Interviewer: The target is a phosphoribosyltransferase domain-containing protein: MRETGWQAIGRRLADLAWPPVCPMTGRTVDRVGHLAPDLWRRLNFLDAPWCDTCGWPFPYPGGGGAASLSVCAGCVANPPRYDRARAPLAYDGVASPLVVGFKHGSRREMVDQFARWMARAGADCLEGADALVPVPLHWRRLIARRYNQSALLCRALSPLTGLPIWTDLLVRQRPTPSQAGRTARMRRRNMAAAFAVTDPSRLAGRHLVLVDDVVTTGATVTACTRQLKRAGAASVRVVALCRVVRETDPTI

The starting nanobody is: QLQLVESGGGLVQAGGSMRLSCAASGTGELFYQGWHRQAPGKQRELVARITSKRLFVDDSVKGRFTISRDNTKNTVYLQMNSLKVEDTAVYYCAATELNPSNPFDIDLYWGQGTQVTVSS

Here is the predicted structure of the unmutated complex.
């Protein structure tokens, strides 16, 4: 639906922040920054009912049972360190290209869309929060001078939530020498020591939301949560763009 | 569609007080309401926000500005005391609404802005 002529060319070059194609598929779309319609339909959006703690989506059991679980079996068996986690998308083969494209740079309109999805899915994490805290960039990516995608998500989330961003509160430290990782206990200590809080005086009694692009095993957010809570945070919740969803539900 | 109606701006002498109001019209579930300001040549910045659970006031105006909400009128107020010339800006009401037509989205709405001018 492109106009021909000098006006159409000028509008594309001067006024558009995004090309009229889907940034992930290259297919033509009707608006700048929109995803292709068939990609939208293929995305696996996570919605309630889900685990009250980790956001794992419950399959419908097919019954109108009176008793429904609010927390998945995995979280009952091994309660996570964070207080709640949410993500709008399952991390799968459809969502993976979105995440990869985001890590290599994304247009503002796409980041704004990610933030709208995250704000809706994470509303119960964000509503009672005091601040957004981006998960710090891995030190190897910092050396490569890459931008922190979690910080970009925070900048887009902040106006939707009215939350300030505390970007320098949590930093990622370089790993210690080669003693790291020889035992499971040592690996756990090394992960916990990978993060530091720069200003613990800000955290007493505060309710924080960690922001990341993908939560897989939760190891990173667990390590961040431990440091924030040691420094006095009253709660730590997690909002990510995508999370890994196992197909087998550990619930009853 | 949600509409935000701002009122209360104008001219005030330094040291004075002013109250801004923002009435939200609509039936949607609001997630957050708040105030931003934009001084000439500067970026829009958050001043204060309120949700059902928390309020926040930016450090630059803490102790001078207070945000409150009247749920019966669906209206948010910004009380500005001890005003300084540097508080001169256009003040924008903001609200976010859980999108009733798209369960995966949230909508941000802005008021038209109201000028606050603090004279020395």
């Amino acid at each position: 639906m492109r106009e021909t002529g000098w006006q159409a060319i000028g509008r594309r070059l001067a006024d558009l922040a995004w090309p009229p194609v889907c940034p992930m598929t290259g297919r033509t779309v009707d608006r700048v920054g929109h995803l292709a319609p068939d990609l939208w339909r293929r995305l696996n959006f996570l919605d309630a009912p889900w685990c009250d703690t980790c956001g794992w989506p419950f399959p419908y059991p097919g019954g109108g049972g009176a008793a429904s679980l609010s927390v998945c079996a995995g979280c009952v068996a091994n309660p996570p360190r964070y207080d709640r986690a949410r993500a709008p998308l399952a991390y799968d083969g459809v969502a993976s290209p979105l995440v990869v494209g985001f890590k290599h740079g994304s247009r503002r309109e796409m980041v704004d869309q990610f933030a709208r999805w995250m704000a809706r899915a994470g509303a119960d994490c964000l509503e009672g929060a005091d601040a957004l805290v981006p998960v710090p960039l891995h030190w190897r990516r910092l050396i490569a001078r890459r931008y922190n995608q979690s910080a970009l998500l925070c900048r887009a989330l902040s106006p939707l939530t009215g939350l300030p961003i505390w970007t320098d509160l949590l930093v990622r430290q370089r790993p210690t020498p080669s003693q790291a990782g020889r035992t499971a206990r040592m690996r756990r200590r090394n992960m916990a020591a990978a993060f530091a809080v720069t200003d613990p005086s800000r955290l007493a009694g505060r309710h924080l939301v960690l922001v990341d692009d993908v939560v897989t095993t939760g190891a990173t957010v667990t390590a961040c949560t431990r440091q924030l809570k040691r420094a006095g945070a009253a709660s730590v919740r997690v909002v990510a763009l995508c999370r890994v969803v196992r197909e087998t539900d550990p619930t009853i | 569609q949600l509409q935000l109606v701002e009122s209360g701006g104008g001219l005030v002498q330094a040291g004075g007080s002013m109250r801004l109001s923002c009435a939200a019209s609509g039936t949607g579930e609001l997630f957050y309401q708040g105030w931003h300001r934009q001084a000439p040549g500067k970026q829009r910045e958050l001043v204060a926000r309120i949700t059902s659970k928390r309020l926040f006031v930016d450090d630059s105006v803490k102790g001078r500005f207070t945000i409150s909400r009247d749920n019966t009128k669906n209206t948010v107020y910004l009380q500005m005391n001890s005003l300084k010339v540097e508080d001169t800006a256009v003040y924008y009401c903001a609200a976010t609404e859980l999108n009733p037509s798209n369960p995966f989205d949230i909508d941000l709405y802005w008021g038209q802005g109201t000028q606050v001018t603090v004279s020395s």

Designer: All structures here, and all verdicts on whether binding rises, falls or holds, are computed rather than measured.

Interviewer: Numbering sequentially along each chain, the first step changes the binder's threonine 96 to valine, in CDR3. How does it fare?

Designer: It is about level with the starting design by the score. Thr96 rests against the target's Leu160 and hydrogen-bonds to its backbone. Valine has nearly the same shape and keeps the packing, but lacks the hydroxyl for that bond. Elsewhere, binder Asp107 gains a salt bridge to target Arg2, and binder Lys53 leaves target Gly128. The hydrogen bond appears dispensable, but the starting design remains the incumbent.

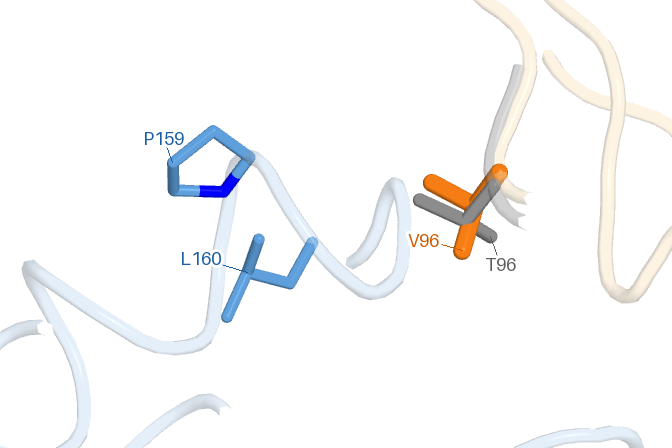
Threonine 96 to valine near Pro159 and Leu160, with the old side chain gray, the new one orange and target residues blue. In every panel, a dashed line is a polar contact in that particular model; the text follows the consensus of the predictions, so the two can differ.

Interviewer: What about arginine 54 to leucine, in CDR2?

Designer: That mutation is far inferior by the score. Arg54 forms a salt bridge with the target's Asp130 and hydrogen-bonds to its His207 and Gly128 backbone. A leucine side chain can do none of this, and the variant has no reliably predicted placement. Losing those polar links is the likely cause.

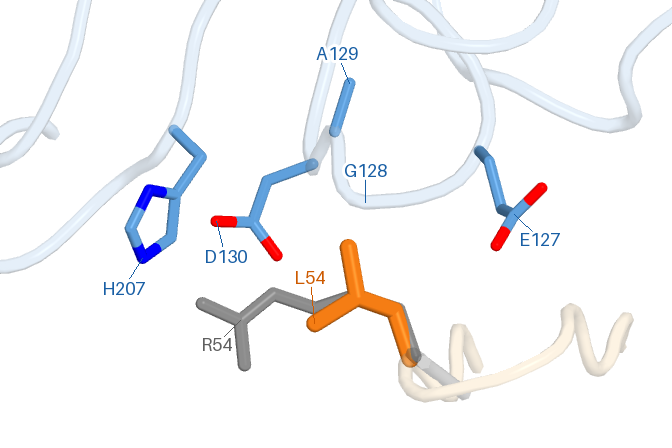
Arginine 54 to leucine, overlaid on the incumbent's pose beside target Gly128, Asp130 and His207.

Interviewer: Back in CDR3, what comes of threonine 96 to phenylalanine?

Designer: By the score it is far inferior, and no dependable complex emerges. Since valine is tolerated against the target's Leu160, I infer that this spot has room for a small branched side chain but not an aromatic ring.

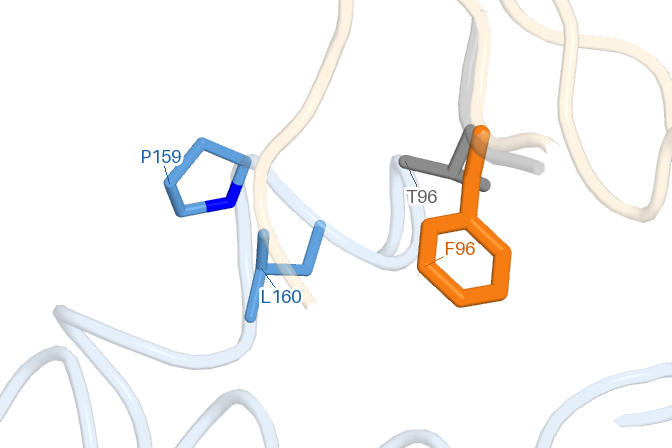
Threonine 96 to phenylalanine, overlaid on the incumbent's pose beside target Pro159 and Leu160.

Interviewer: The next step pairs two CDR1 mutations, phenylalanine 31 to tryptophan and tyrosine 32 to glutamate. What happens?

Designer: Together they are far inferior by the score. Phe31 lies against the target's Ala123, Leu126, Glu127 and Thr161, while Tyr32 covers its Leu160, Thr161 and Gly162. The variant cannot be placed with confidence. Tryptophan may be too large, or glutamate may bring charge onto a fairly nonpolar patch, but the two effects cannot be separated.

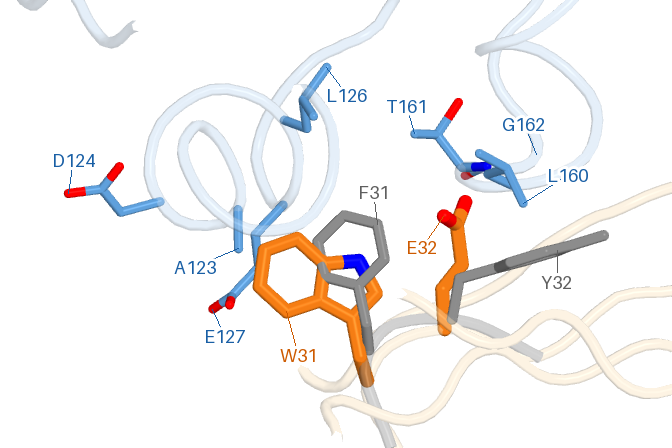
Phenylalanine 31 to tryptophan and tyrosine 32 to glutamate, overlaid on the incumbent's pose near target Ala123, Leu126, Glu127, Leu160 and Thr161.

Interviewer: And lysine 53 to tyrosine, in CDR2?

Designer: The score rates it far inferior. Lys53 lies along the target's Glu127 and Gly128, whereas with tyrosine the binder's position becomes uncertain. A rigid ring may fit poorly where a flexible, positive chain sits beside an acidic residue, though these modest contacts do not fully explain so large a drop.

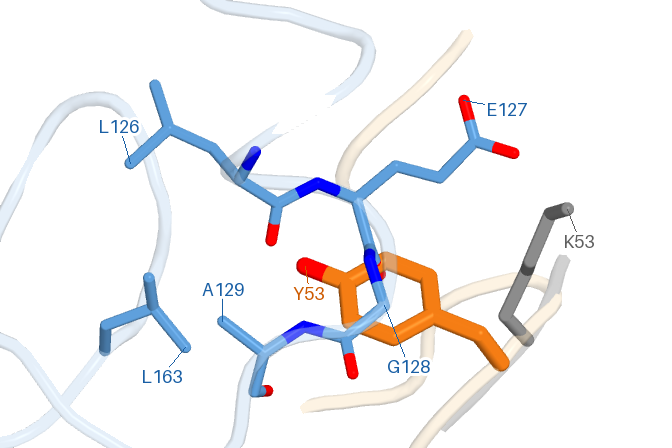
Lysine 53 to tyrosine, overlaid on the incumbent's pose near target Glu127 and Gly128.

Interviewer: Next door, how does serine 52 to tyrosine do?

Designer: It too is far inferior by the score, with no trustworthy pose. Ser52 hydrogen-bonds to the target's Glu127. Tyrosine also has a hydroxyl, but holds it much farther from the backbone, so it probably cannot make that bond without displacing the loop.

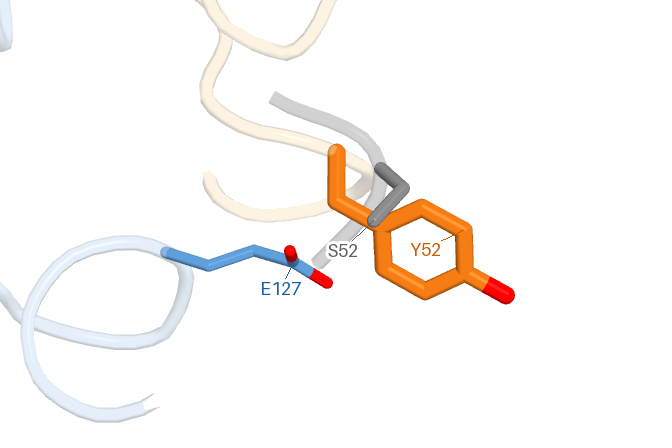
Serine 52 to tyrosine, overlaid on the incumbent's pose beside target Glu127.

Interviewer: What does isoleucine 106 to valine do in CDR3?

Designer: This one is far superior by the score and becomes the incumbent. Ile106 touches Arg116 and Ala119 on a target helix. Valine, one carbon smaller, keeps both and adds the target's Arg120 and Leu160, which suggests that the loop settles closer. Some packing is given up elsewhere: binder Lys53, Phe56 and Thr96 lose it with target Gly128, Pro164 and Leu160, respectively.

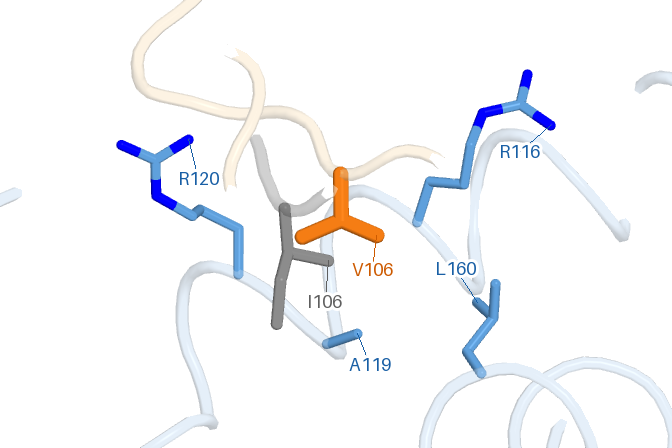
Isoleucine 106 to valine among target Arg116, Ala119, Arg120 and Leu160.

Interviewer: With Val106 carried forward, what about tyrosine 32 to leucine?

Designer: The result is inferior by the score. Tyrosine spans the target's Leu160, Thr161 and Gly162, but leucine reaches only Thr161. Binder Thr96 regains its packing against target Leu160 without making up the difference. The end of this helix seems to favor a broad ring over a side chain that is merely hydrophobic.

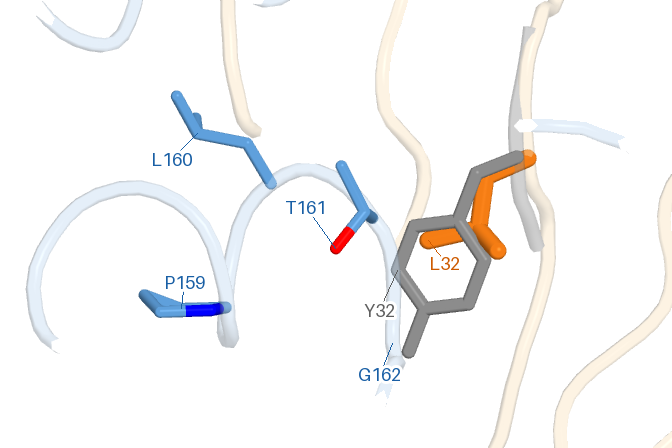
Tyrosine 32 to leucine beside target Leu160, Thr161 and Gly162.

Interviewer: How does aspartate 105 to glutamate compare, in CDR3?

Designer: It roughly ties by the score, so aspartate stays. Both acids lie against the target's Arg116 and form a salt bridge with it, and both make a backbone hydrogen bond to its Arg120. The longer glutamate adds a hydrogen bond to target Gln113, and binder Val106 gains a backbone bond to Arg116. The shared charge plausibly matters more than these extras.

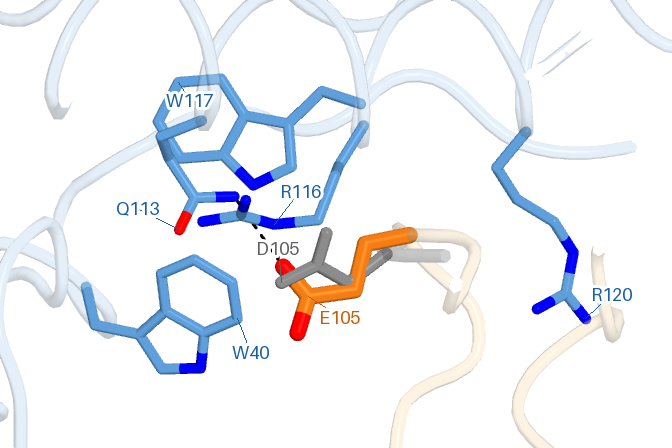
Aspartate 105 to glutamate near target Gln113, Arg116 and Arg120.

Interviewer: Now take phenylalanine 31 to proline in CDR1, with proline 103 to glycine in CDR3.

Designer: That pair is far inferior by the score. Pro31 retains only the target's Glu127, giving up Ala123, Leu126 and Thr161. Gly103 just grazes target Arg120, to which Pro103 makes a backbone hydrogen bond. Binder Asp105 also loses its salt bridge, despite a little new packing elsewhere. Both a stripped hydrophobic patch and a looser CDR3 could contribute.

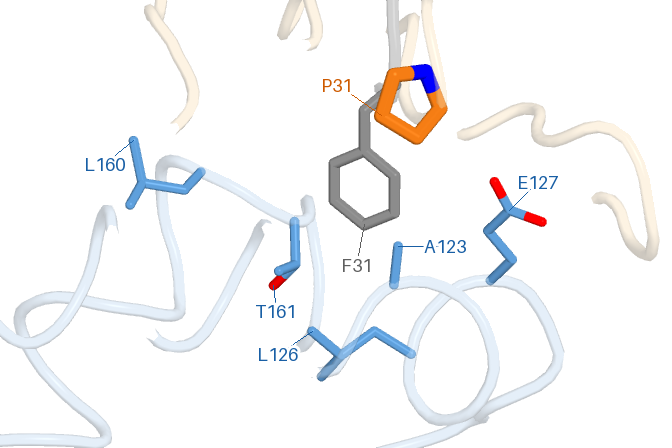
Phenylalanine 31 to proline beside target Ala123, Leu126, Glu127 and Thr161.

Interviewer: What of arginine 49 to histidine in CDR2, together with aspartate 105 to serine?

Designer: By the score, the variant is far inferior. In the incumbent, Arg49 hydrogen-bonds to the target's backbone at Ala129 and Thr161, and Asp105 pairs with its Arg116. Histidine has less reach and serine has no charge, so both anchors may be lost. No convincing pose is predicted, and neither mutation can be blamed alone.

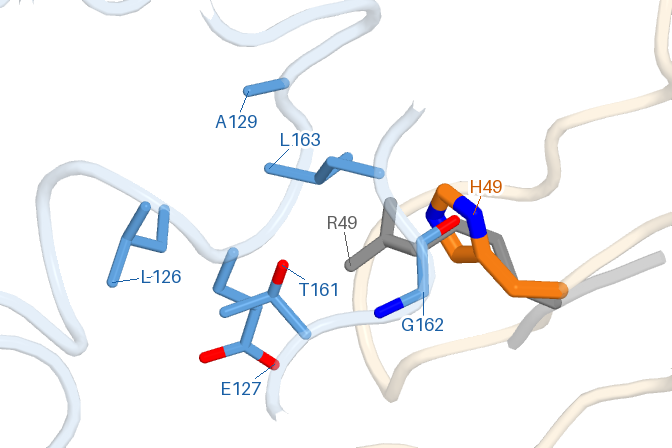
Arginine 49 to histidine near target Ala129, Thr161, Gly162 and Leu163.

Interviewer: And phenylalanine 56 to leucine in CDR2, with leucine 98 to phenylalanine in CDR3?

Designer: The combination is superior by the score, and both join Val106 in the incumbent. Phe56 has no stable contact by this point, whereas Leu56 meets the target's Asp130 and Pro164. Phe98 keeps leucine's contact with target Arg120 and extends to Ala123. Binder Arg49 also gains a hydrogen bond to the backbone of target Leu126.

There are costs: binder Asn99, Asn102 and Asp105 lose their backbone bonds to Arg120, and binder Lys62 comes near the similarly charged target Arg206. Improved packing may outweigh these, but the credit belongs to the pair.

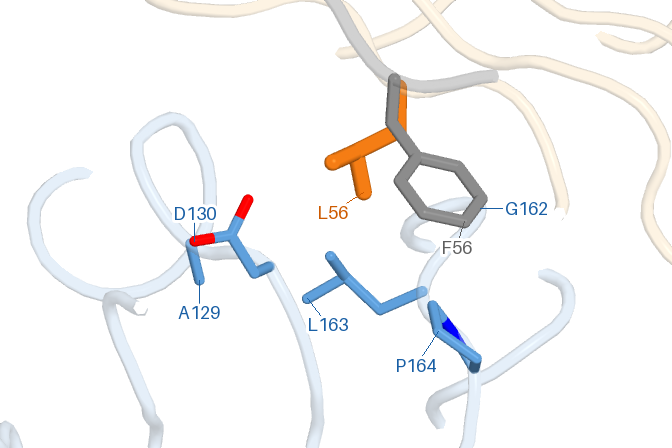
Phenylalanine 56 to leucine beside target Asp130 and Pro164.

Interviewer: From that design, what does arginine 49 to leucine give?

Designer: A design far inferior by the score. Arg49 hydrogen-bonds to the target's backbone at Leu126, Ala129 and Thr161 while lying against its Gly162 and Leu163. Leucine keeps only the Gly162 contact. Arginine's long chain ends in several hydrogen-bond donors, and it appears to tie two stretches of target backbone to the binder in a way a hydrocarbon cannot.

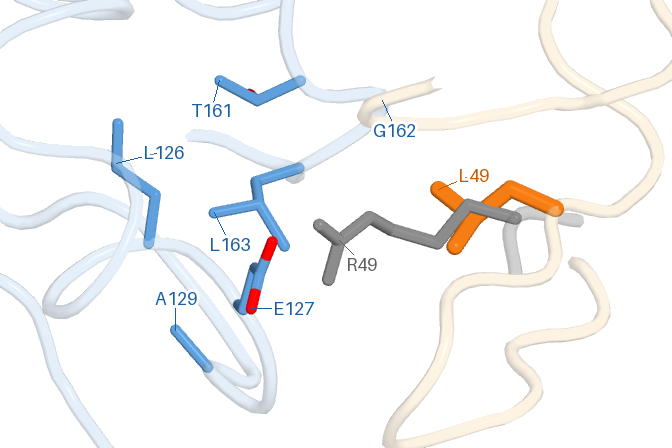
Arginine 49 to leucine among target Leu126, Ala129, Thr161 and Gly162.

Interviewer: How about leucine 56 to tyrosine plus aspartate 105 to lysine?

Designer: This step comes out far inferior by the score. Tyr56 finds no lasting partner in place of the target's Asp130 and Pro164. Lys105 loses the salt bridge to target Arg116 and only brushes Arg120. A positive charge facing those arginines is probably unfavorable, though the lost packing at binder position 56 may matter too.

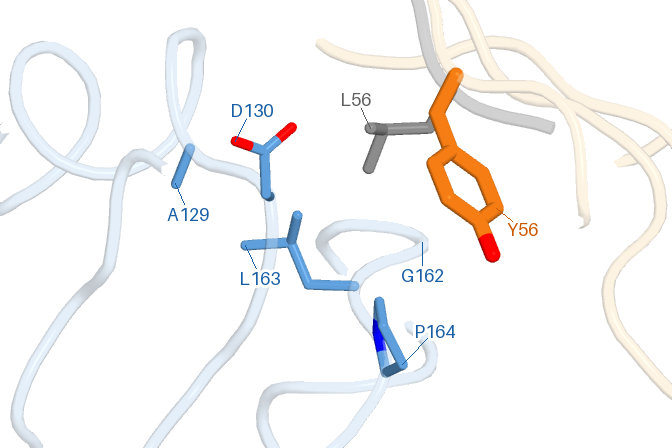
Leucine 56 to tyrosine near target Asp130 and Pro164.

Interviewer: What follows from asparagine 102 to serine, in CDR3?

Designer: The score is essentially unchanged, and the incumbent stands. Asn102 leans on the target's Trp40, while Ser102 instead makes a backbone hydrogen bond to its Arg120. It looks like an even trade between small polar residues.

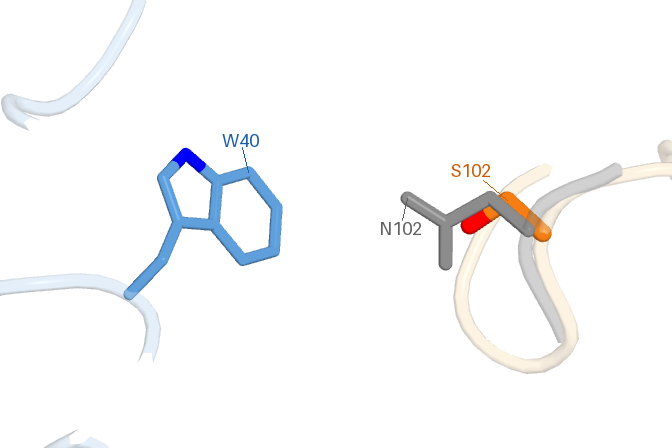
Asparagine 102 to serine beside target Trp40.

Interviewer: And phenylalanine 98 to glutamine, combined with proline 103 to glycine?

Designer: They are far inferior by the score. Gln98 still touches the target's Arg120 but loses Ala123, and Gly103 keeps the backbone bond to Arg120. The pose shifts, however, costing binder Asp105 its salt bridge and binder Val106 its packing, both with target Arg116. Both steps containing Gly103 fare badly, which hints that proline braces the loop, but neither isolates it.

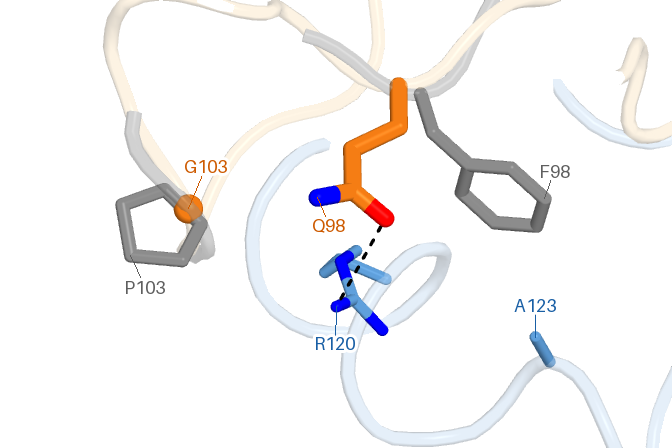
Phenylalanine 98 to glutamine and proline 103 to glycine near target Arg120 and Ala123.

Interviewer: Which design is best overall?

Designer: The one carrying isoleucine 106 to valine, phenylalanine 56 to leucine and leucine 98 to phenylalanine. It is far superior to the start by the score, and its interface is confidently predicted.

Its sequence is: QLQLVESGGGLVQAGGSMRLSCAASGTGELFYQGWHRQAPGKQRELVARITSKRLLVDDSVKGRFTISRDNTKNTVYLQMNSLKVEDTAVYYCAATEFNPSNPFDVDLYWGQGTQVTVSS

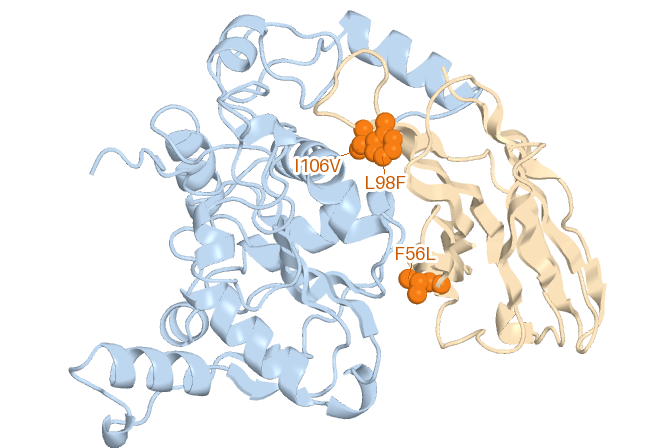
The whole final complex, with the target pale blue, the binder pale orange and the side chains that differ from the start as orange spheres.

Interviewer: So what does this target want from a binder?

Designer: In CDR2, the predictions favor polar anchors: Arg49 to bond with the target's backbone, Arg54 to pair with its Asp130, and a small Ser52 to reach its Glu127. In CDR1 they favor keeping the rings of Phe31 and Tyr32 over the target's Leu126, Leu160 and Thr161, with the cleaner evidence for Tyr32.

In CDR3 they favor a compact valine at 106 and an acid at 105, both facing the target's Arg116 helix, along with a small branched residue at 96 and probably proline at 103. The binder's Leu56 and Phe98 are favored as a pair, while its position 102 accepts asparagine or serine.

The predictions argue against bulky rings at binder positions 52, 53 and 96, and against replacing either anchoring arginine with leucine. Removing the negative charge at 105 or putting glycine at 103 also looks unfavorable, though that evidence comes only from paired mutations.